# Binding the DUF2087 domain: a greasy patch ringed by charge

## The site and the starting design

This site poses a mixed chemical problem. A binder has to cover a greasy surface of leucine, proline, methionine and alanine, while arginines and an acidic residue sit close by and exposed backbone offers hydrogen bonds. Grease alone leaves the polar groups unsatisfied, and charge in the wrong place is costly to bury.

The target is a DUF2087 domain-containing protein from Planctomycetota, and the sequence shown may be one domain of it. The binder is a 73-residue minibinder. Every structure and every binding outcome described here is computed; none is measured.

Target sequence: MAAGRDSVQIKRIRNEVLVALRTVYPAAMQADQIMRSLLPLFPTLEFDAFRRDLHYLLEKGYLLRVVSEHEADERLTAWRRRWFRLSVTGMEIADELITDPALSDS

Starting binder sequence: MSDYERAADEVLAEVRRRLGDAGAEQARRALYYFFYGEDDEEFSYDPSVFPDAATLHRILLAALALYKRRQNR

Structure prediction before any mutation:
């Protein structure tokens, strides 16, 4: 039986997404590149679960999707190939995580 | 020399200084996978050369940050 992820691990993954994007700010990262950067920390992470984490962060307003003017239809771009960067709110959250490492559980 | 090669070489010089040639080789393999890995490609490296998983994670992001800066000139 495939068990769901626990809430502590989900929070850690989401926080590490913000920290990763803060490291390269203001540049964007592709979704699959973000996940690959996290695999050393979360070796069992799979893209379908990770996509839900990205969607959550988008709904919170912490991420912005970056769409090229050359994309014919942004809805047709596979999730793995979509580009994301931090919003200003996301940057402020990420800065608090970096400044206070005690907020990150190991 | 490409922007990738310049960014990677800078990070790998520091990795070699701290973790030796073995660490630099595994970091080089991880960097290539991180930048150029394809959807179906399995990534393989020896994690024991790094003091912890966070070390490799930060190496990947440092290289990406340098690469992005070089592209912005």

In the starting model, two binder helices do most of the work. On helix 2, Tyr33 and Phe34 lie against the target's Arg36, and Phe34 also reaches Met29, Gln33 and Ser37. On helix 3, Ala53, Leu56 and His57 face the target's Ser37, Pro40 and Leu41, while Leu61, Leu64 and Lys68 continue along Ala20, Thr23, Val24, Ala27 and Met29. In the loop between these helices, the binder's Asp39 forms a salt bridge with the target's Arg81 but also sits near Asp32, a like charge.

## Helices 2 and 3 beside Ser37 and Leu41

The first design carries H57L. His57, on binder helix 3, hydrogen-bonds through its side chain to the backbone of the target's Ser37 and rests against Ser37 and Leu41. Looking at H57L, the predicted binding verdict is unfavorable, and the starting design remains the incumbent. The variant's placement is too uncertain to read new contacts. Leucine cannot make the side-chain hydrogen bond, which probably contributes.

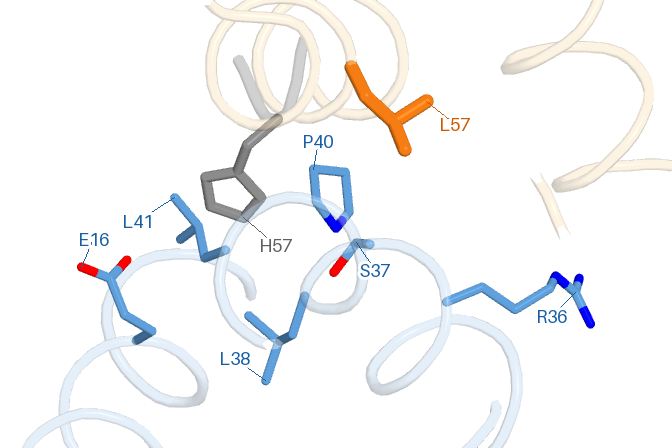
Close-up of H57L laid onto the earlier design's pose, with the old side chain gray, the new one orange and target residues, including Ser37 and Leu41, blue. In every panel, a dashed line is a polar contact in that particular model; the text goes by what most predictions agree on, which may be fewer bonds.

The next substitution is F35D, on helix 2. Phe35 makes only light contact with the target's Gln33 and Arg36. Engineered into the incumbent, F35D is predicted to loosen binding, so it is dropped. No reliable pose emerges. Swapping a large aromatic for a small charged residue may remove useful greasy surface, though the sparse contacts leave the cause open.

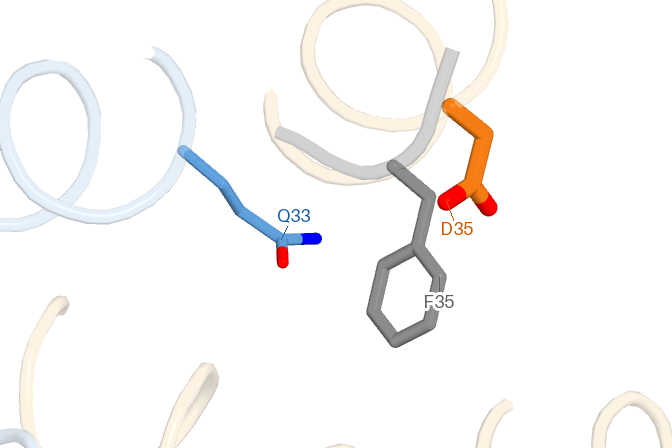
Close-up of F35D laid onto the earlier design's pose, with target residue Gln33.

A53G trims helix 3 where Ala53 lies against the target's Pro40 and Leu41. In silico, the affinity of A53G improves greatly over the incumbent, and Gly53 is carried forward. The contacts with Pro40 and Leu41 become slighter, so contact alone does not explain the gain. Less bulk at this spot may suit the interface better.

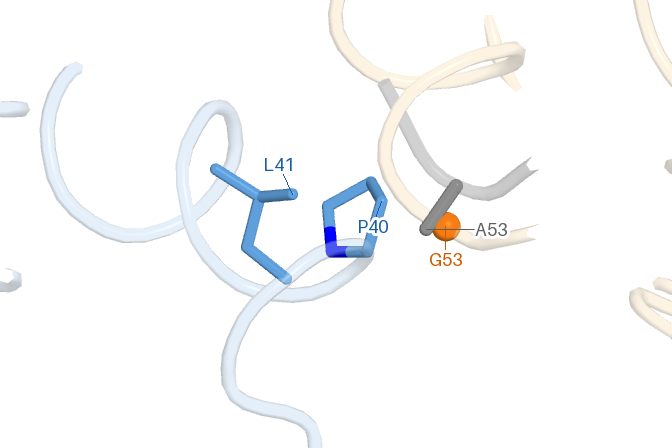
Close-up of A53G, with target residues Pro40 and Leu41.

## The loop after helix 2 and the middle of helix 3

G37N changes the binder loop that follows helix 2, where the backbone of Gly37 hydrogen-bonds to the target's Arg36. Looking at G37N, the predicted verdict is strongly unfavorable, and the incumbent keeps Gly37. The modelled interface is no longer well defined. Asparagine adds a side chain where there was none, and that bulk may disturb the loop.

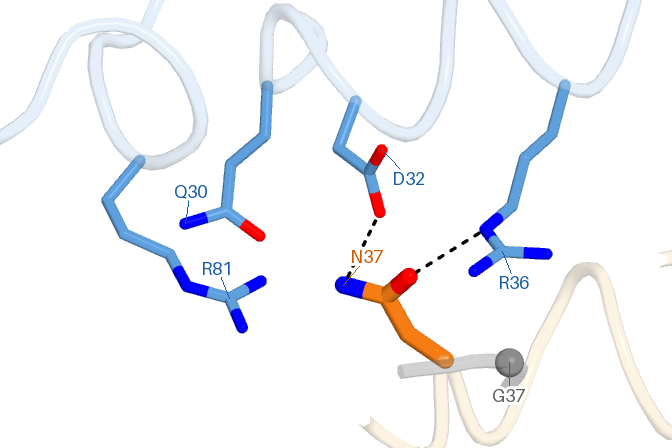
Close-up of G37N, with target residues Gln30, Asp32, Arg36 and Arg81.

L61Y returns to helix 3, where Leu61 sits against the target's Ala20. Engineered into the incumbent, L61Y is predicted to loosen binding sharply, and Leu61 stays. The new contacts cannot be assigned with confidence. Tyrosine is larger and more polar than leucine, so it may fit poorly beside this small, greasy neighbor.

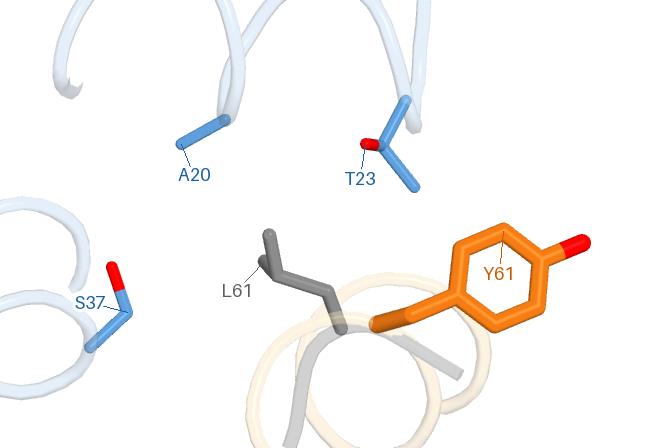
Close-up of L61Y, with target residues Ala20, Thr23 and Ser37.

H57Y tests a second replacement for His57, which still bonds to the Ser37 backbone and touches Ser37 and Leu41. In silico, the affinity of H57Y falls far below the incumbent's, so His57 is retained. Again the pose is unsettled. Tyrosine does carry a polar group, but its larger side chain may not fit here.

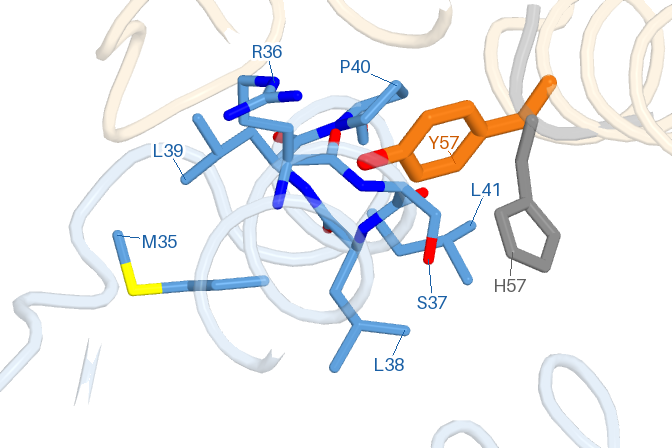
Close-up of H57Y laid onto the earlier design's pose, with target residues including Ser37, Leu38, Pro40 and Leu41.

A54L enlarges the neighbor of Gly53. Ala54 only grazes the target's Leu41. Looking at A54L, the predicted verdict is unfavorable, and Ala54 stays. The new leucine does lie more fully against Leu41, so this design gains a greasy contact and still loses ground. The added bulk may cost more than the contact returns.

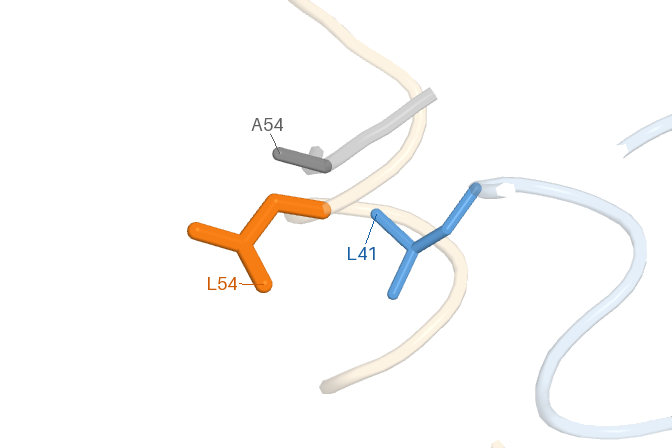
Close-up of A54L, with target residue Leu41.

## The end of helix 2 and the Pro40 contact

Y36K alters the end of helix 2, where Tyr36 just reaches the target's Arg36. Engineered into the incumbent, Y36K is predicted to loosen binding markedly, and it is not kept. The new side chain has no dependable position. Loss of the aromatic ring may matter, but so faint a contact does not explain so large a drop.

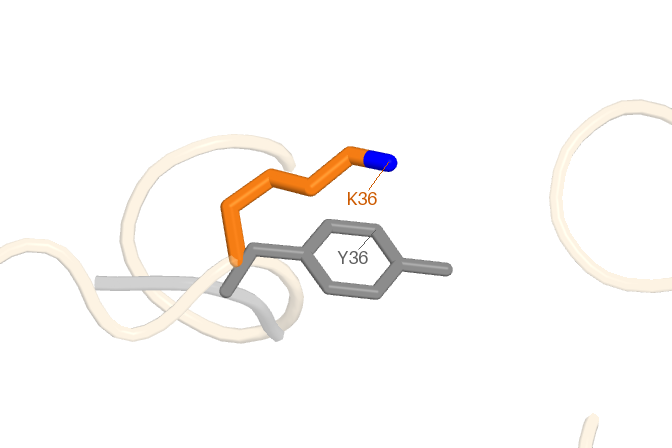
Close-up of Y36K; no target residue is close enough to be drawn.

G53E places a long acidic side chain at the trimmed position, where Gly53 lightly touches Pro40 and Leu41. In silico, the affinity of G53E declines steeply relative to the incumbent, which keeps glycine. The model does not settle on a trustworthy interface. Bulk and charge both sit awkwardly against a proline and a leucine.

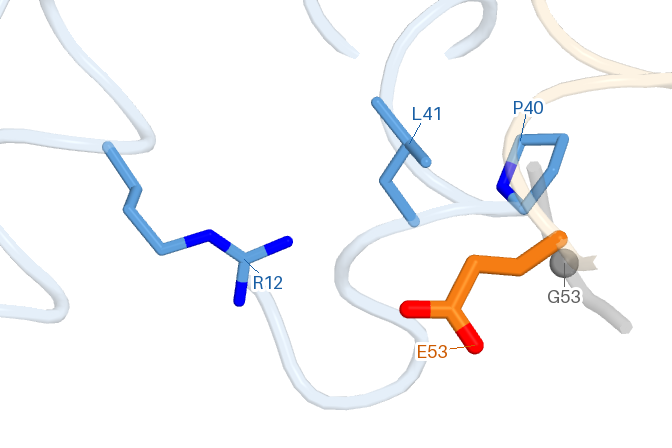
Close-up of G53E, with target residues Arg12, Pro40 and Leu41.

L56F exchanges one greasy side chain for another on helix 3, where Leu56 rests on the target's Pro40. Looking at L56F, the predicted verdict is heavily unfavorable, and Leu56 remains. The contacts of Phe56 cannot be read reliably. Greasiness is preserved, so the larger ring's size is the likelier difficulty.

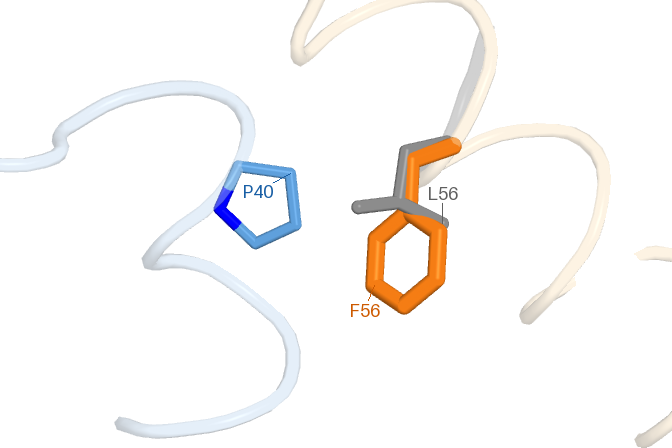
Close-up of L56F, with target residue Pro40.

Y36E puts a negative charge where Tyr36 skims the target's Arg36. Engineered into the incumbent, Y36E is predicted to loosen binding severely, so Tyr36 stays. The pose is not well determined. An acid near an arginine might look attractive, but any such attraction does not make up for losing tyrosine in this prediction.

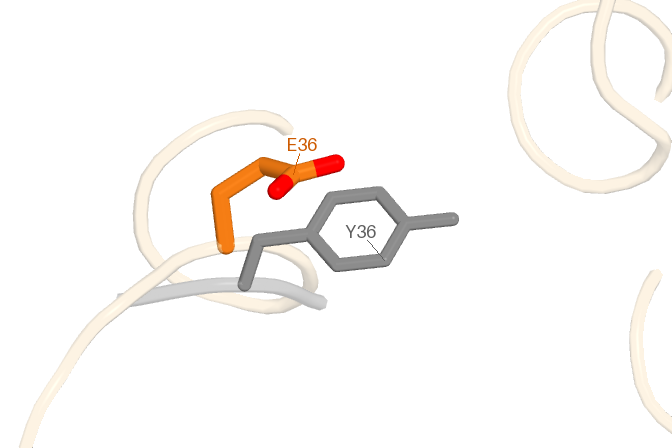
Close-up of Y36E; no target residue is close enough to be drawn.

H57F keeps an aromatic ring at position 57 but removes the side-chain hydrogen bond to the Ser37 backbone; His57 also touches Ser37 and Leu41. In silico, the affinity of H57F drops well below the incumbent's, and His57 is kept. No firm contacts replace the old ones. A bulkier ring without hydrogen-bonding ability seems a poor exchange.

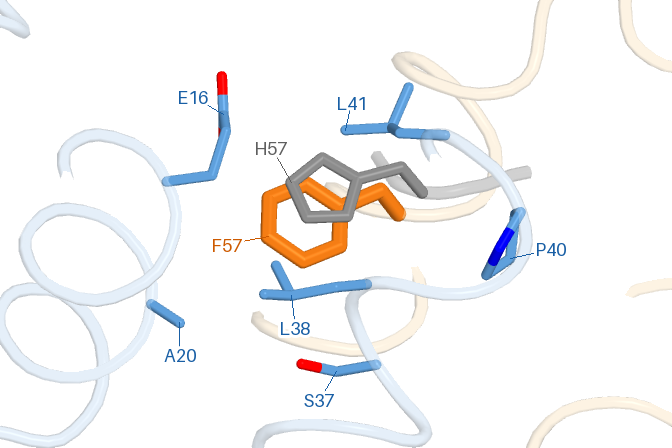
Close-up of H57F, with target residues including Ala20, Ser37, Leu38 and Leu41.

Y36M offers an uncharged, flexible side chain in place of Tyr36 and its slight contact with Arg36. Looking at Y36M, the predicted verdict is strongly unfavorable, and the incumbent is unchanged. The interface is again poorly resolved. Since this variant adds no charge, losing the aromatic ring is the simpler suspicion, though the contacts do not confirm it.

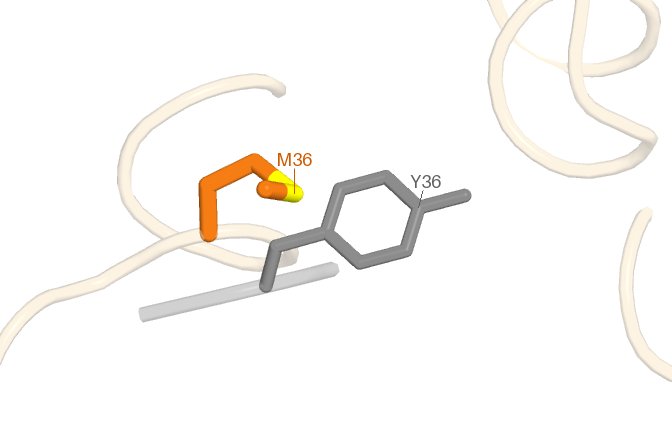
Close-up of Y36M; no target residue is close enough to be drawn.

## Phe34 and the two ends of the helix 3 contact

F34M changes the binder's broadest helix 2 contact. Phe34 covers the target's Met29, Gln33, Arg36 and Ser37, and its backbone hydrogen-bonds to Arg36. Engineered into the incumbent, F34M is predicted to loosen binding greatly, and Phe34 stays. Met34 keeps the backbone bond and touches Arg36 and Ser37, but loses Met29 and Gln33. Tyr33 gains Leu39 and His57 gains Leu38, without rescuing the design. The broad aromatic face is probably what is missed.

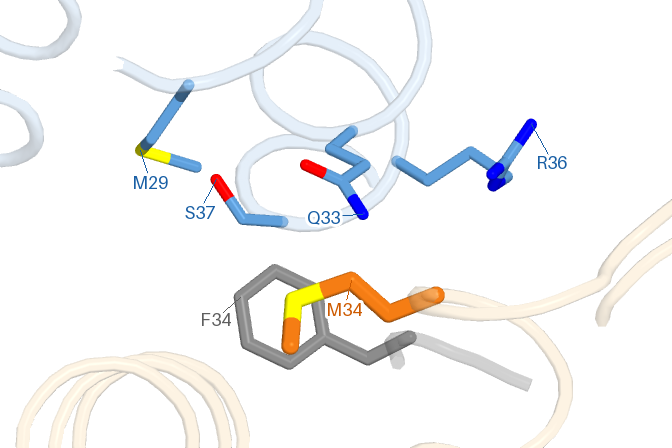
Close-up of F34M, with target residues Met29, Gln33, Arg36 and Ser37.

L64M acts farther along helix 3, where Leu64 lies against the target's Val24 and Met29. In silico, the affinity of L64M improves over the incumbent, and Met64 is carried forward with Gly53. Both contacts remain, and the backbone of Phe35 gains a hydrogen bond to Gln33. Methionine's flexibility may help it settle against this greasy pair.

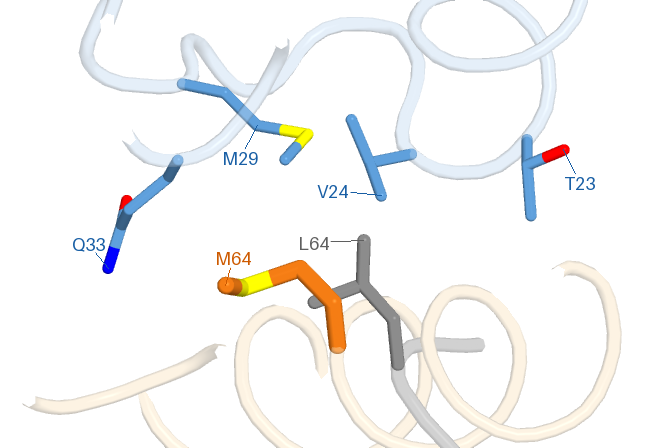
Close-up of L64M, with target residues Thr23, Val24, Met29 and Gln33.

L56A shortens the side chain that rests on the target's Pro40. Looking at L56A, the predicted verdict is markedly unfavorable, so Leu56 stays. The new arrangement is not defined with confidence. Alanine probably leaves Pro40 undercovered; with the phenylalanine result, this suggests that a leucine-sized group fits best among those tried.

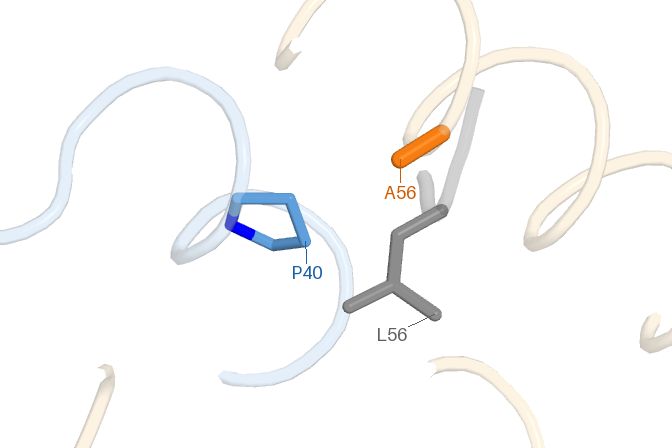
Close-up of L56A, with target residue Pro40.

## The acidic loop and the Ser37 backbone

E38Y replaces a loop acid that lightly touches the target's Arg81. Engineered into the incumbent, E38Y is predicted to preserve binding at about the same level, and it is not carried forward. Tyr38 finds no stable partner on the target. Gly37 loses its backbone bond to Arg36, and Asp39 loses its contact with Arg80 but also its closeness to Asp32. These changes may offset one another.

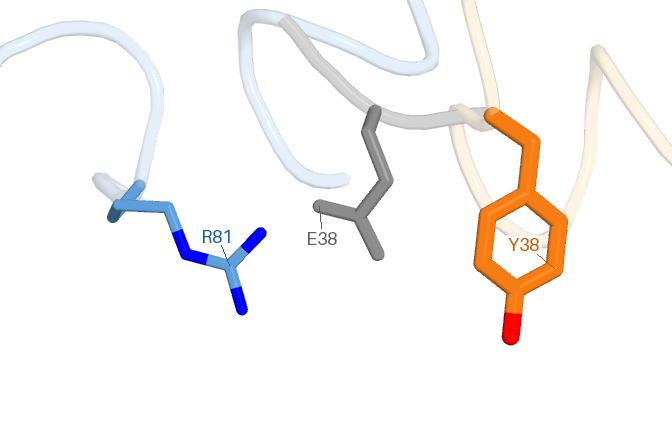
Close-up of E38Y, with target residue Arg81.

H57S shrinks position 57, where His57 bonds to the Ser37 backbone and touches Ser37 and Leu41. In silico, the affinity of H57S improves over the incumbent, and Ser57 joins Gly53 and Met64. Serine keeps the side-chain hydrogen bond and the Leu41 contact. Leu61 now reaches Ser37, while Asp39 loses a salt bridge with Arg80. A small polar group appears to suit this spot.

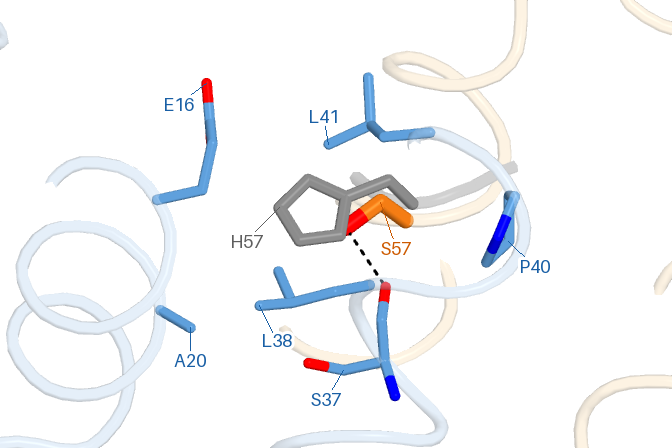
Close-up of H57S, with target residues including Ala20, Ser37, Leu38 and Leu41.

G53N puts a modest polar side chain where Gly53 grazes Pro40 and Leu41. Looking at G53N, the predicted verdict is strongly unfavorable, and Gly53 is retained. Asn53 does contact Leu41, Asp39 gains a salt bridge with Arg80, and Tyr45 reaches Pro40. Yet Ser57 loses Leu41 and Phe35 loses its backbone bond to Gln33. Added bulk may be shifting the neighbors.

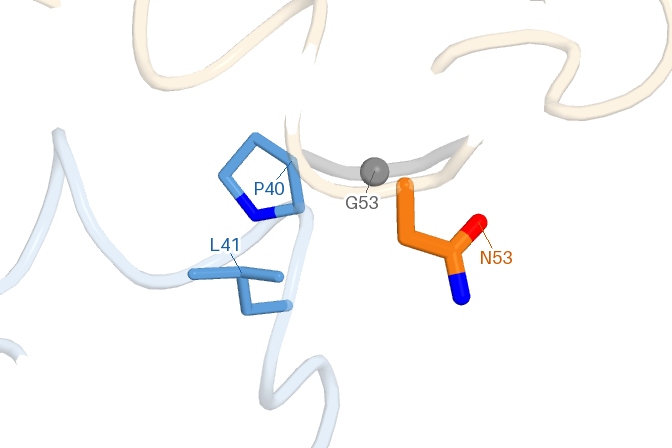
Close-up of G53N, with target residues Pro40 and Leu41.

## What this target wants from a binder

The best design overall carries A53G, L64M and H57S, and its affinity is predicted to be far better than that of the starting design.

Final binder sequence: MSDYERAADEVLAEVRRRLGDAGAEQARRALYYFFYGEDDEEFSYDPSVFPDGATLSRILLAAMALYKRRQNR

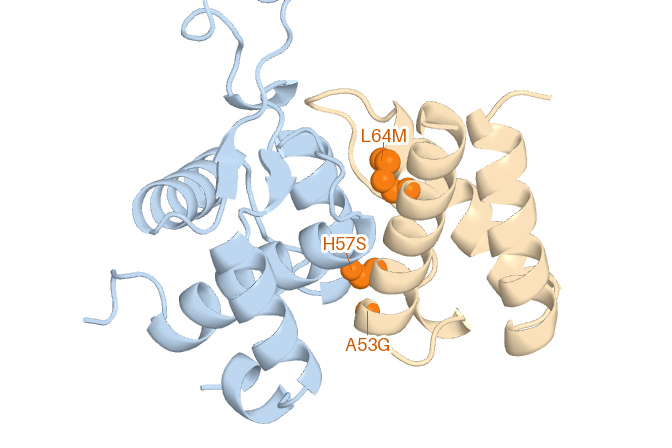
The whole final complex, with the target pale blue, the binder pale orange and the side chains that differ from the start shown as orange spheres.

The predictions favor a binder that fits closely and spends its bulk selectively. On helix 2, keep Phe34 as a broad aromatic cover for Met29, Gln33, Arg36 and Ser37. Keep Tyr36 too: lysine, glutamate and methionine all fare much worse, although its thin contacts do not show why. Phe35 is preferred over aspartate, and Gly37 over asparagine.

On helix 3, position 53 wants the least side chain possible; alanine, asparagine and glutamate all trail glycine. Position 54 favors alanine over leucine, even though leucine touches more of the target. Position 56 wants leucine against Pro40, since both a larger and a smaller greasy residue do poorly. Position 57 calls for something small that can hydrogen-bond to the Ser37 backbone: serine is favored over histidine, and leucine, phenylalanine and tyrosine fall behind. Leu61 suits its greasy surroundings better than tyrosine, and methionine at 64 is modestly supported against Val24 and Met29.

In the loop, Asp39 pairs with Arg81 in the final model, but it was never varied, so its value is untested. Position 38 tolerates tyrosine without benefit. Above all, avoid adding bulk near Pro40 and Leu41 just to gain a contact: at positions 53 and 54, new contact with Leu41 comes with weaker predicted binding.